# Mutating a nanobody against an HTH cro/C1-type domain protein

The target is a bacterial HTH cro/C1-type domain-containing protein: MSDDVVHNRIAVLRADRRVSRRGLAEALGVHYQTVGYLERGEYAPSLHLALRIARYFDVPVESVFSLEEFPRLT

The starting binder is a nanobody, numbered sequentially rather than by an antibody scheme: EVQLVESGGGLVQPGGSLTLSCAASGFTSSILIMAWYRQAPGKKRELVAGILSNGSTNYMDSVKGRFTISRDNAKNSVYLQMNSLRAEDTAVYYCAAELYRNLRKPYWGQGTLVTVSS

Here is the predicted structure of the unmutated complex.
């Protein structure tokens, strides 16, 4: 598989906050499809967007995005 | 020191039940995810069930309807009720925890052995 995939915990963090993809997109000022692409690993965010997502969830960016796979729980 | 301590493993007949418990201690940061994994001899470790701080759960397909995960946030404890046990459930069961501050690195317990045999 590609070594360039950016893995993420967005779906887990949204489930924790009980926020829909549309709700997250509205909070970030992006199109709701962008959130879907991010969650599926089909779109790597800019550094600026990644930091804004981490700030939204109030976690370090390394808890949201990684070049290494997260544990399979999510 | 951060610790996860499992208990409740043992020998049980097919069709029987066991409850696994895991107590987390020494954590100074909030735990988002608690989970149970298992590893049978010669097989890869696999996720059995997970539970978020808000109570949302997920299960591997083969245990749905037989196993129930639950969590007590006040005690930082997670439980696995295992019913209708089968020989293929035999494994070492591991408790895992992931903090909000670092979801890339789970903390692991030492494991508790469950043997399902006549």
């Amino acid at each position: 598989m590609s070594d360039d995939v950016v893995h993420n915990r967005i779906a887990v963090l949204r489930a924790d906050r009980r926020v829909s993809r549309r709700g997250l997109a509205e909070a970030l000022g992006v199109h709701y499809q962008t959130v879907g692409y991010l969650e599926r690993g089909e779109y790597a965010p800019s550094l600026h967007l990644a930091l804004r997502i981490a700030r939204y969830f109030d976690v370090p960016v390394e808890s949201v995005f990684s070049l290494e796979e997260f544990p399979r729980l999510t | 020191e951060v610790q996860l301590v499992e208990s409740g493993g043992g020998l049980v007949q097919p069709g029987g039940s066991l409850t696994l418990s895991c107590a987390a201690s020494g954590f100074t940061s909030s735990i988002l995810i608690m989970a149970w994994y298992r590893q049978a001899p010669g097989k890869k470790r696999e996720l059995v069930a997970g539970i978020l701080s808000n109570g949302s759960t997920n299960y591997m397909d083969s245990v749905k309807g037989r196993f129930t995960i639950s969590r007590d946030n006040a005690k930082n404890s997670v439980y696995l009720q295992m019913n209708s046990l089968r020989a293929e459930d035999t494994a070492v069961y591991y408790c895992a925890a992931e903090l909000y501050r670092n979801l890339r690195k789970p903390y692991w317990g030492q494991g508790t052995l469950v043997t399902v045999s006549s």

Every structure and binding outcome here comes from computation, and none has been measured.

## Glu98Leu

What happens when Glu98, in the binder's CDR3 loop, becomes an uncharged leucine?

Prediction: Glu98Leu is predicted to bind better than the starting design and becomes the current lead. The glutamate forms a salt bridge with target Arg9 and rests against target Pro71, whereas the leucine only grazes the target's Pro71 and Leu73. These contacts alone do not explain the gain. Perhaps taking a carboxylate out of water beside these nonpolar residues costs more than the salt bridge repays.

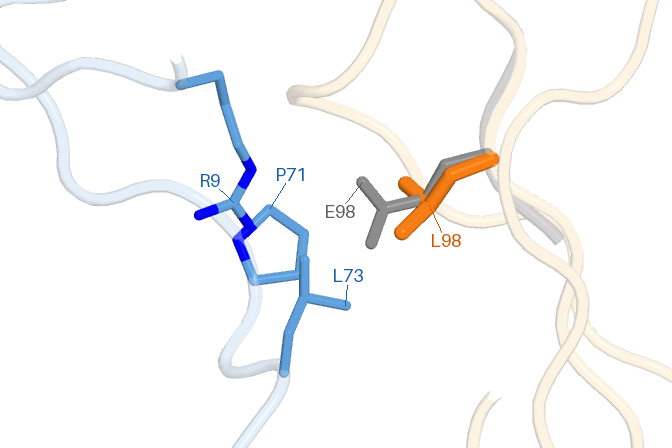
Glu98Leu is shown with the old side chain in gray, the new one in orange, and target Arg9, Pro71 and Leu73 in blue. Dashes in these pictures mark polar contacts in a single prediction; the text goes by what most predictions agree on, which may be fewer bonds.

## Asn54His, Arg101Ile, Leu103Thr and Arg104Glu

How does the current lead respond to a histidine in CDR2 and a CDR3 that trades two arginines and a leucine for other side chains?

Prediction: The variant is far inferior by the score, and the lead stays. In the lead, binder Asn54 hydrogen-bonds to the target backbone at Ala15 and Asp16, while binder Leu103 nestles among target Arg9, Leu13, Ser63 and Phe70. Binder Arg104 lies against target Glu62, so a glutamate there might be repelled. The variant cannot be placed reliably, which leaves the cause open.

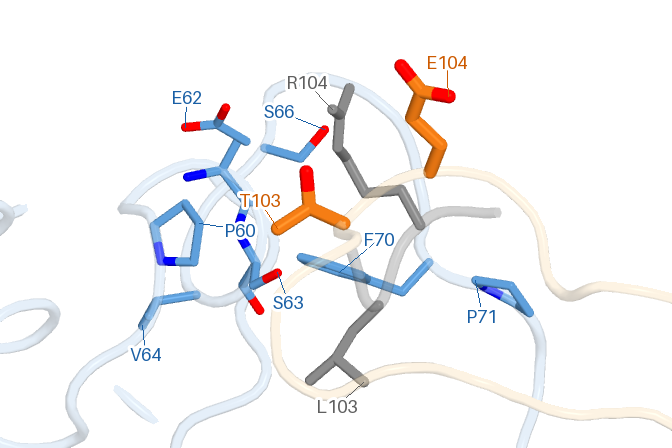
Leu103Thr and Arg104Glu are overlaid on the earlier design's pose, near target Glu62, Ser63 and Phe70.

## Tyr100Trp and Arg101Ile

What follows from a larger aromatic ring and a branched neighbor in CDR3?

Prediction: This pair is predicted to weaken binding greatly and is dropped. Binder Tyr100 hydrogen-bonds to target Asp16 and leans on target Val59, and the backbone at both mutated positions bonds to target Ser63. Bulky tryptophan or beta-branched isoleucine could disturb that arrangement, but no dependable model of the complex emerges to show it.

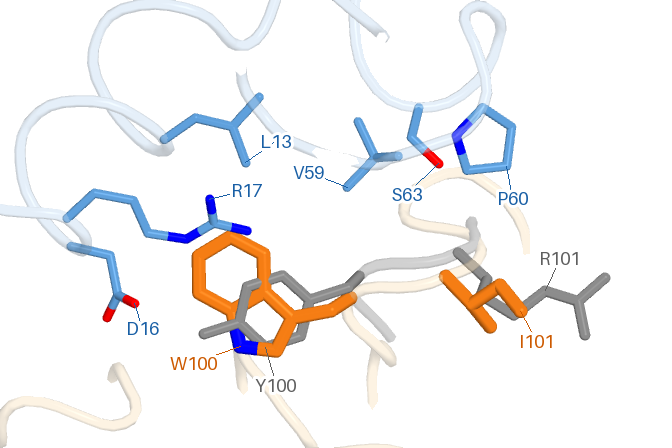
Tyr100Trp and Arg101Ile appear with target Asp16, Val59, Pro60 and Ser63.

## Ser53Tyr and Arg101Met

What if the binder takes methionine at position 101, together with a tyrosine in CDR2?

Prediction: Predicted binding is improved, and both mutations enter the current lead. Binder Met101 keeps the backbone hydrogen bond to target Ser63 and adds contact with target Pro60, whose nonpolar ring plausibly suits a flexible, hydrophobic chain. Binder Tyr53, like the serine, only brushes target Asp16. Elsewhere, binder Leu52 and Asn54 gain contacts with that aspartate, and binder Leu98 settles onto target Pro71. Either mutation could be responsible.

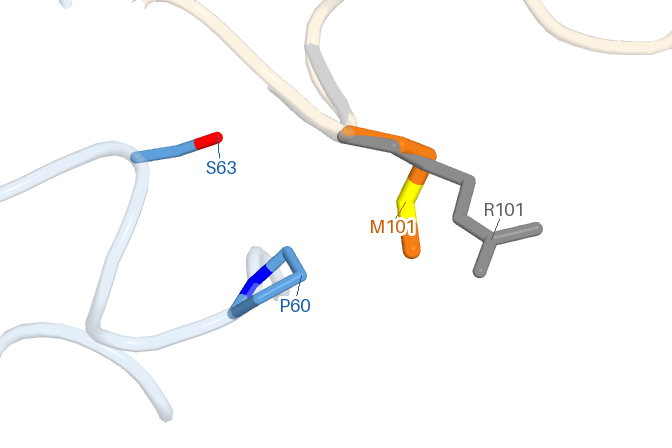
Arg101Met is drawn beside target Pro60 and Ser63.

## Gly50Tyr, Asn54Ser, Tyr100Arg and Arg104Leu

How does the binder fare when two CDR2 side chains change size and CDR3 gains one arginine while losing another?

Prediction: The variant is superior by the score, so all four mutations are carried forward. Binder Tyr50 reaches target Leu73, where glycine has no lasting contact. Binder Ser54 gives up a hydrogen bond to target Ala15 but bonds to both the backbone and side chain of target Asp16. Binder Leu104 exchanges the arginine's contacts with target Glu62 for packing against target Ser66 and Glu68, still touching Phe70.

Binder Arg100 keeps its contacts with target Val59 and Ser63, but loses the tyrosine's bond to target Asp16 and brings a positive charge near target Arg17. The added packing may outweigh a cost here, since a group's gain need not come from every member.

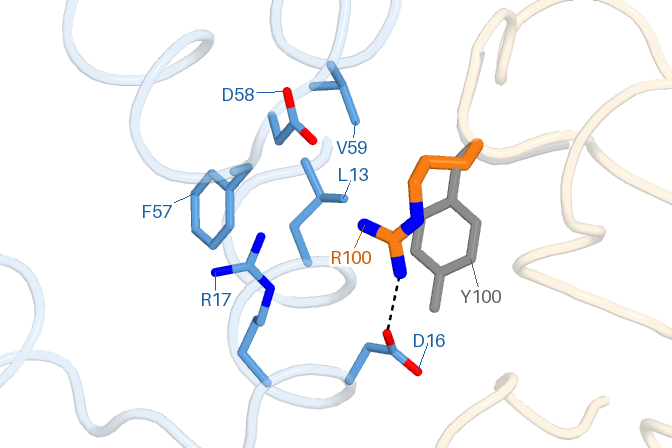
Tyr100Arg is shown among target Leu13, Asp16, Arg17 and Val59.

## Tyr50Gly, Leu52Tyr, Asn58Thr and Met101Arg

What comes of returning binder positions 50 and 101 to their starting residues, with two more changes in CDR2?

Prediction: The predicted effect is strongly negative, and the current lead is kept. Binder Gly50 hardly reaches target Leu73. Binder Tyr52 keeps target Val12 and gains Thr74, but leaves the helix residues Ala15 and Asp16, and binder Ser54 loses a hydrogen bond to that aspartate. Although binder Arg101 adds a bond to the backbone of target Asp58, the looser fit of CDR2 may matter more.

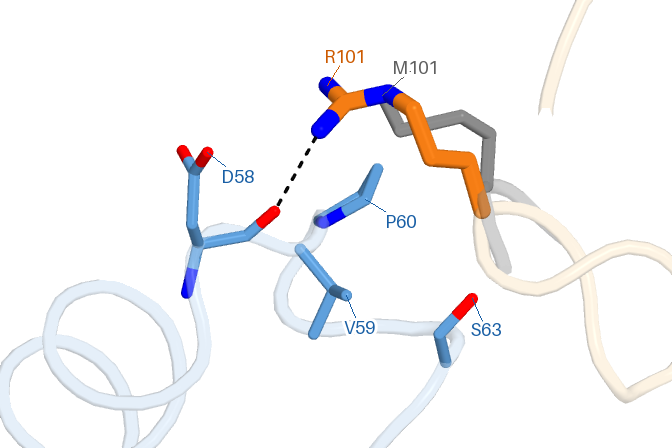
Met101Arg appears beside target Asp58, Val59, Pro60 and Ser63.

## Leu52Tyr, Arg100Leu, Met101Asp and Leu103Thr

What does tyrosine at binder position 52 do in company with a more acidic CDR3?

Prediction: This variant is predicted to bind much worse and is set aside. Its position on the target is uncertain, so only the old contacts offer clues. Asp101 would put a charge where the binder's methionine meets target Pro60, and Thr103 would offer less nonpolar surface to target Phe70. Any relief from removing the positive charge near target Arg17 appears insufficient.

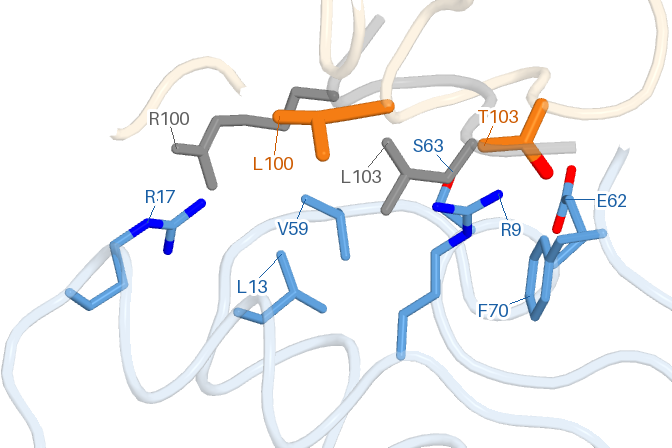
Arg100Leu and Leu103Thr are drawn with target Arg9, Arg17, Val59 and Phe70.

## Leu52Tyr, Gly55Asp, Arg100Leu and Met101Asp

What if a similar set leaves binder Leu103 alone and puts an aspartate in CDR2?

Prediction: Predicted binding is sharply reduced, leaving the current lead in place. Binder Gly55 skims target Arg18, so an aspartate might seem a natural partner, but no trustworthy pose supports such a pairing. Retaining binder Leu103 does not rescue the three shared mutations, which casts suspicion on them without singling one out.

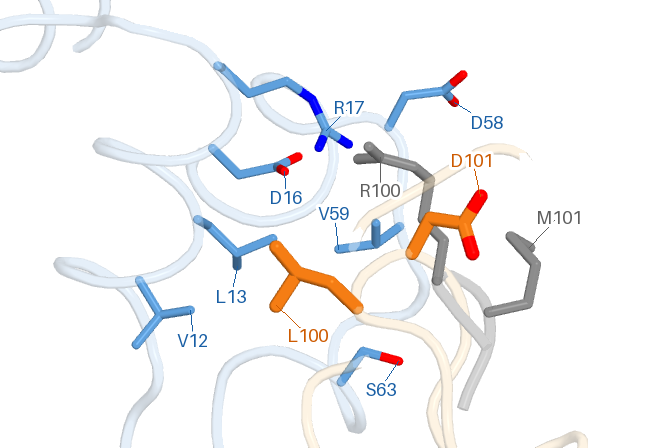
Arg100Leu and Met101Asp are shown near target Arg17, Asp58, Val59 and Ser63.

## Asn102Asp

How does swapping one CDR3 amide for an acid of similar shape affect the design?

Prediction: With Asn102Asp, predicted binding is essentially unchanged, and the current lead keeps its asparagine. Both residues hydrogen-bond to target Ser63 through their backbone, which probably explains why this side-chain change matters so little.

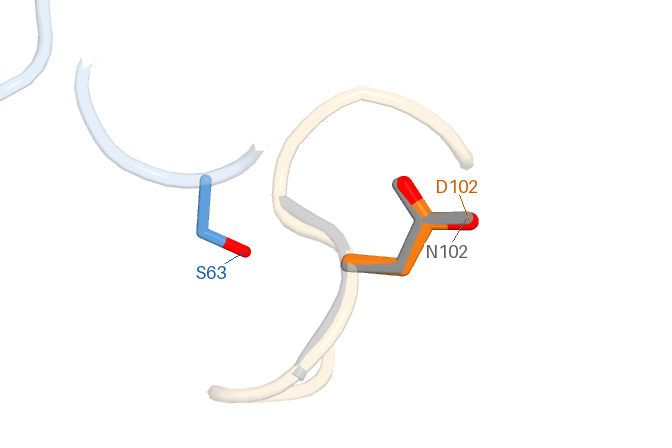
Asn102Asp is drawn next to target Ser63.

## Ser56Trp and Leu103Tyr

What is the effect of placing a large aromatic residue in each of CDR2 and CDR3?

Prediction: The pair is far inferior by the score and is not kept. Binder Ser56 lies at the rim, just within reach of target Ala15 and Arg18, while binder Leu103 fits against target Arg9, Ser63 and Phe70. Tyrosine may be too large for the leucine's site, although without a credible docked structure the tryptophan cannot be cleared.

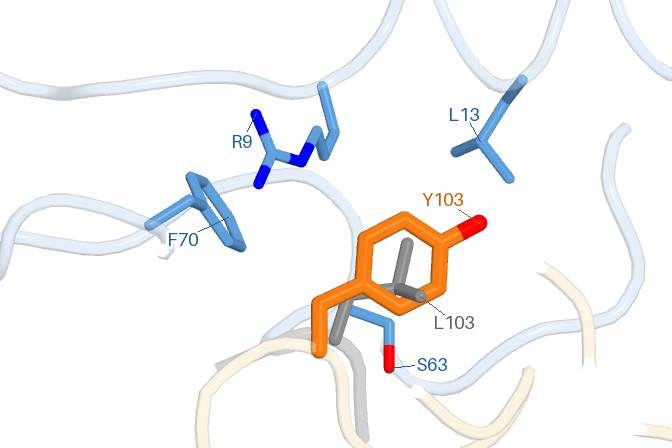
Leu103Tyr appears among target Arg9, Leu13, Ser63 and Phe70.

## Leu32Tyr and Leu104Val

What happens when a CDR1 leucine grows and a CDR3 leucine shrinks?

Prediction: These mutations are predicted to weaken binding greatly, so both leucines stay. Binder Tyr32 adds contact with target Leu13 and a hydrogen bond to target Asp16, but binder Val104 no longer reaches target Ser66. The binder's Ile33, Leu52 and Tyr53 also lose contacts with target Val12, Ala15 and Asp16, respectively. The new ring may make its own contacts at the expense of its neighbors.

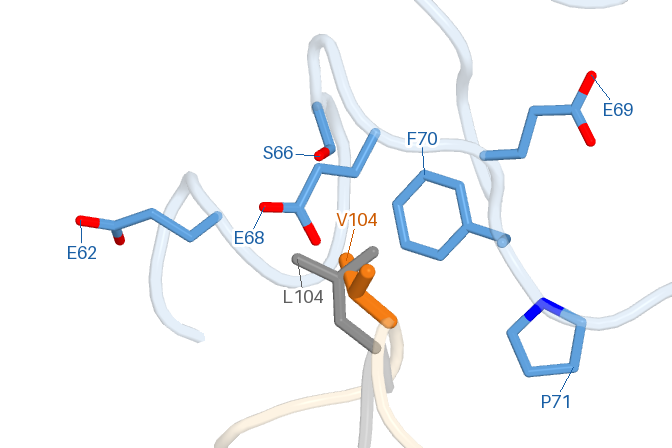
Leu104Val is shown with target Ser66, Glu68 and Phe70.

## Tyr50Gly, Ser56Asn, Leu98Glu and Met101Arg

How do three reversions to the starting sequence, plus an asparagine in CDR2, turn out?

Prediction: The variant is predicted to bind far worse than the current lead, which stands. Binder Glu98 regains its salt bridge with target Arg9, while binder Gly50 loses target Leu73. The other two positions keep much the same contacts. The result fits the earlier preference for leucine at binder position 98, and the missing tyrosine ring may add to the loss.

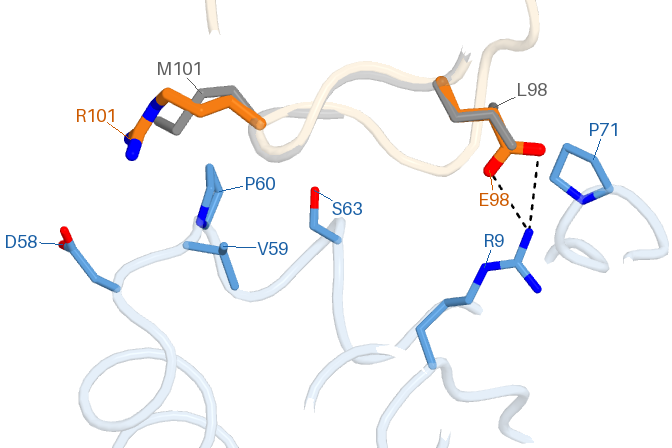
Met101Arg and Leu98Glu are drawn with target Arg9, Pro60, Ser63 and Pro71.

## Leu32His, Ser54Asp, Ser56Gly and Leu103His

What if histidines replace leucines in CDR1 and CDR3 while two CDR2 serines also change?

Prediction: The predicted effect is large and negative, and none of the four is adopted. Binder Leu32 and Ser54 both touch target Asp16, so an aspartate at 54 could meet charge repulsion. Histidine at 103 would bring a polar ring toward target Phe70. Both explanations are tentative because the modelled complex is unreliable.

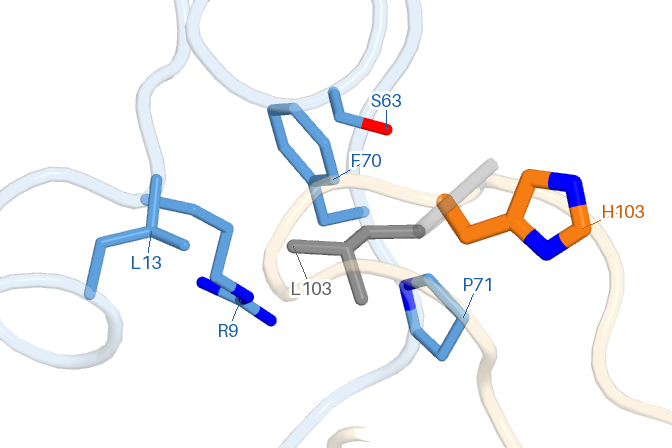
Leu103His is overlaid on the earlier design's pose, beside target Arg9, Leu13, Ser63 and Phe70.

## Leu52Tyr, Ser56Leu, Met101Glu and Leu103Thr

How does a bulkier CDR2 combine with a more polar CDR3?

Prediction: Predicted binding is reduced, and the current lead is retained. Binder Tyr52 keeps the leucine's contacts, and binder Leu56 rests on target Ala15. Binder Thr103 still meets target Arg9, Ser63 and Phe70, so threonine can occupy this site. However, binder Glu101 lacks the contact with target Pro60, and binder Ile33 and Leu47 slip off target Val12 and Leu73, respectively. These nonpolar losses may outweigh the contacts gained elsewhere.

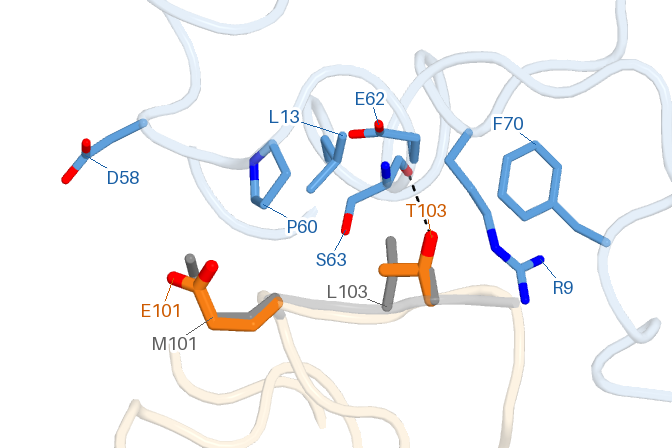
Leu103Thr and Met101Glu appear with target Arg9, Pro60, Ser63 and Phe70.

## Tyr50Phe and Leu104Ala

What follows from removing a hydroxyl in CDR2 and shortening a CDR3 side chain to a methyl group?

Prediction: This variant is inferior by the score and is not carried forward. Binder Phe50 lies against target Leu73 as the tyrosine does, but binder Ala104 keeps only target Phe70, losing Ser66 and Glu68. The shorter reach is the likelier cause, though the hydroxyl is not tested separately.

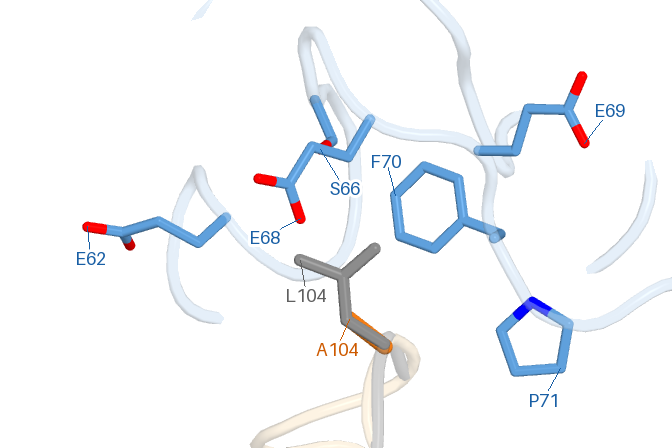
Leu104Ala is shown near target Ser66, Glu68 and Phe70.

## Leu52Lys and Leu104Lys

What do lysines do in place of leucines in CDR2 and CDR3?

Prediction: They are predicted to weaken binding severely, and the current lead remains. Binder Leu52 touches target Asp16 and binder Leu104 touches target Glu68, so positive charges might look attractive. Yet these leucines also cover the target's nonpolar Val12, Ala15 and Phe70, which lysine probably suits poorly. No convincing pose is available to check this.

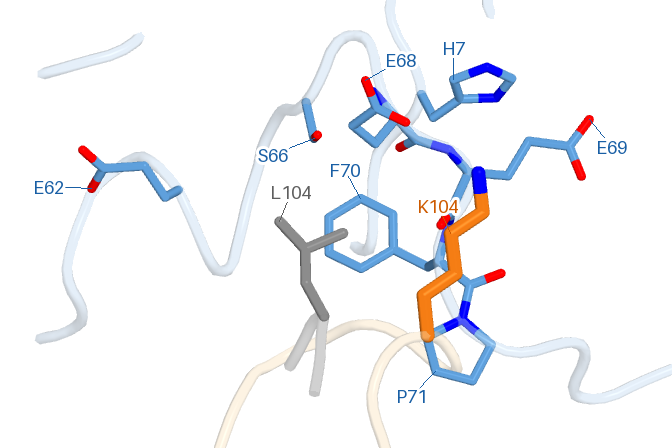
Leu104Lys is overlaid on the earlier design's pose, near target Glu62, Glu68, Glu69 and Phe70.

## What the predictions favor for this target

The best design overall carries Gly50Tyr, Ser53Tyr, Asn54Ser, Glu98Leu, Tyr100Arg, Arg101Met and Arg104Leu. It is predicted to bind far better than the start, with a confidently modelled interface.

Its sequence is: EVQLVESGGGLVQPGGSLTLSCAASGFTSSILIMAWYRQAPGKKRELVAYILYSGSTNYMDSVKGRFTISRDNAKNSVYLQMNSLRAEDTAVYYCAALLRMNLLKPYWGQGTLVTVSS

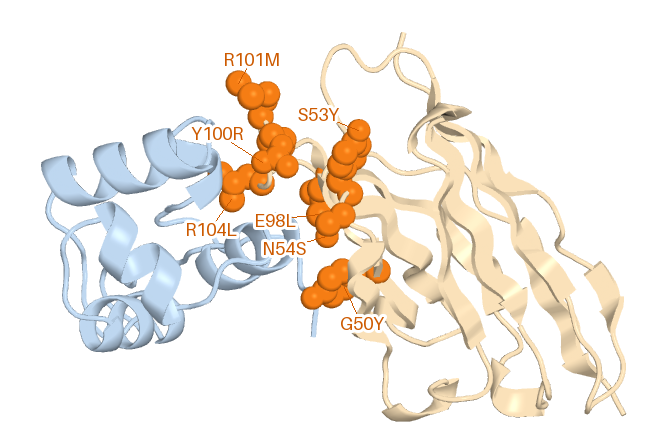
The whole final complex is shown with the target in pale blue, the binder in pale orange, and side chains that differ from the start as orange spheres.

The predictions favor a CDR3 whose backbone, from binder positions 100 to 103, hydrogen-bonds to target Ser63, with hydrophobic side chains around it. Binder Leu98 meets target Pro71, binder Met101 meets target Pro60, and binder Leu103 and Leu104 share target Phe70. Binder position 102 accepts asparagine or aspartate, and both tyrosine and arginine occur at 100 in leading designs.

Along the target helix bearing Val12, Ala15 and Asp16, the favored binder offers aliphatic Leu32, Ile33 and Leu52, plus a small hydrogen-bonding residue at 54. An aromatic ring at binder position 50 joins framework Leu47 against target Leu73.

The predictions disfavor glutamate at binder position 98, despite its salt bridge. They also disfavor combinations that replace Leu32, Leu52 or Leu103, put an acid at 101, or shorten Leu104. Only positions 98 and 102 are tested alone, so the other preferences are inferences from mutations made together.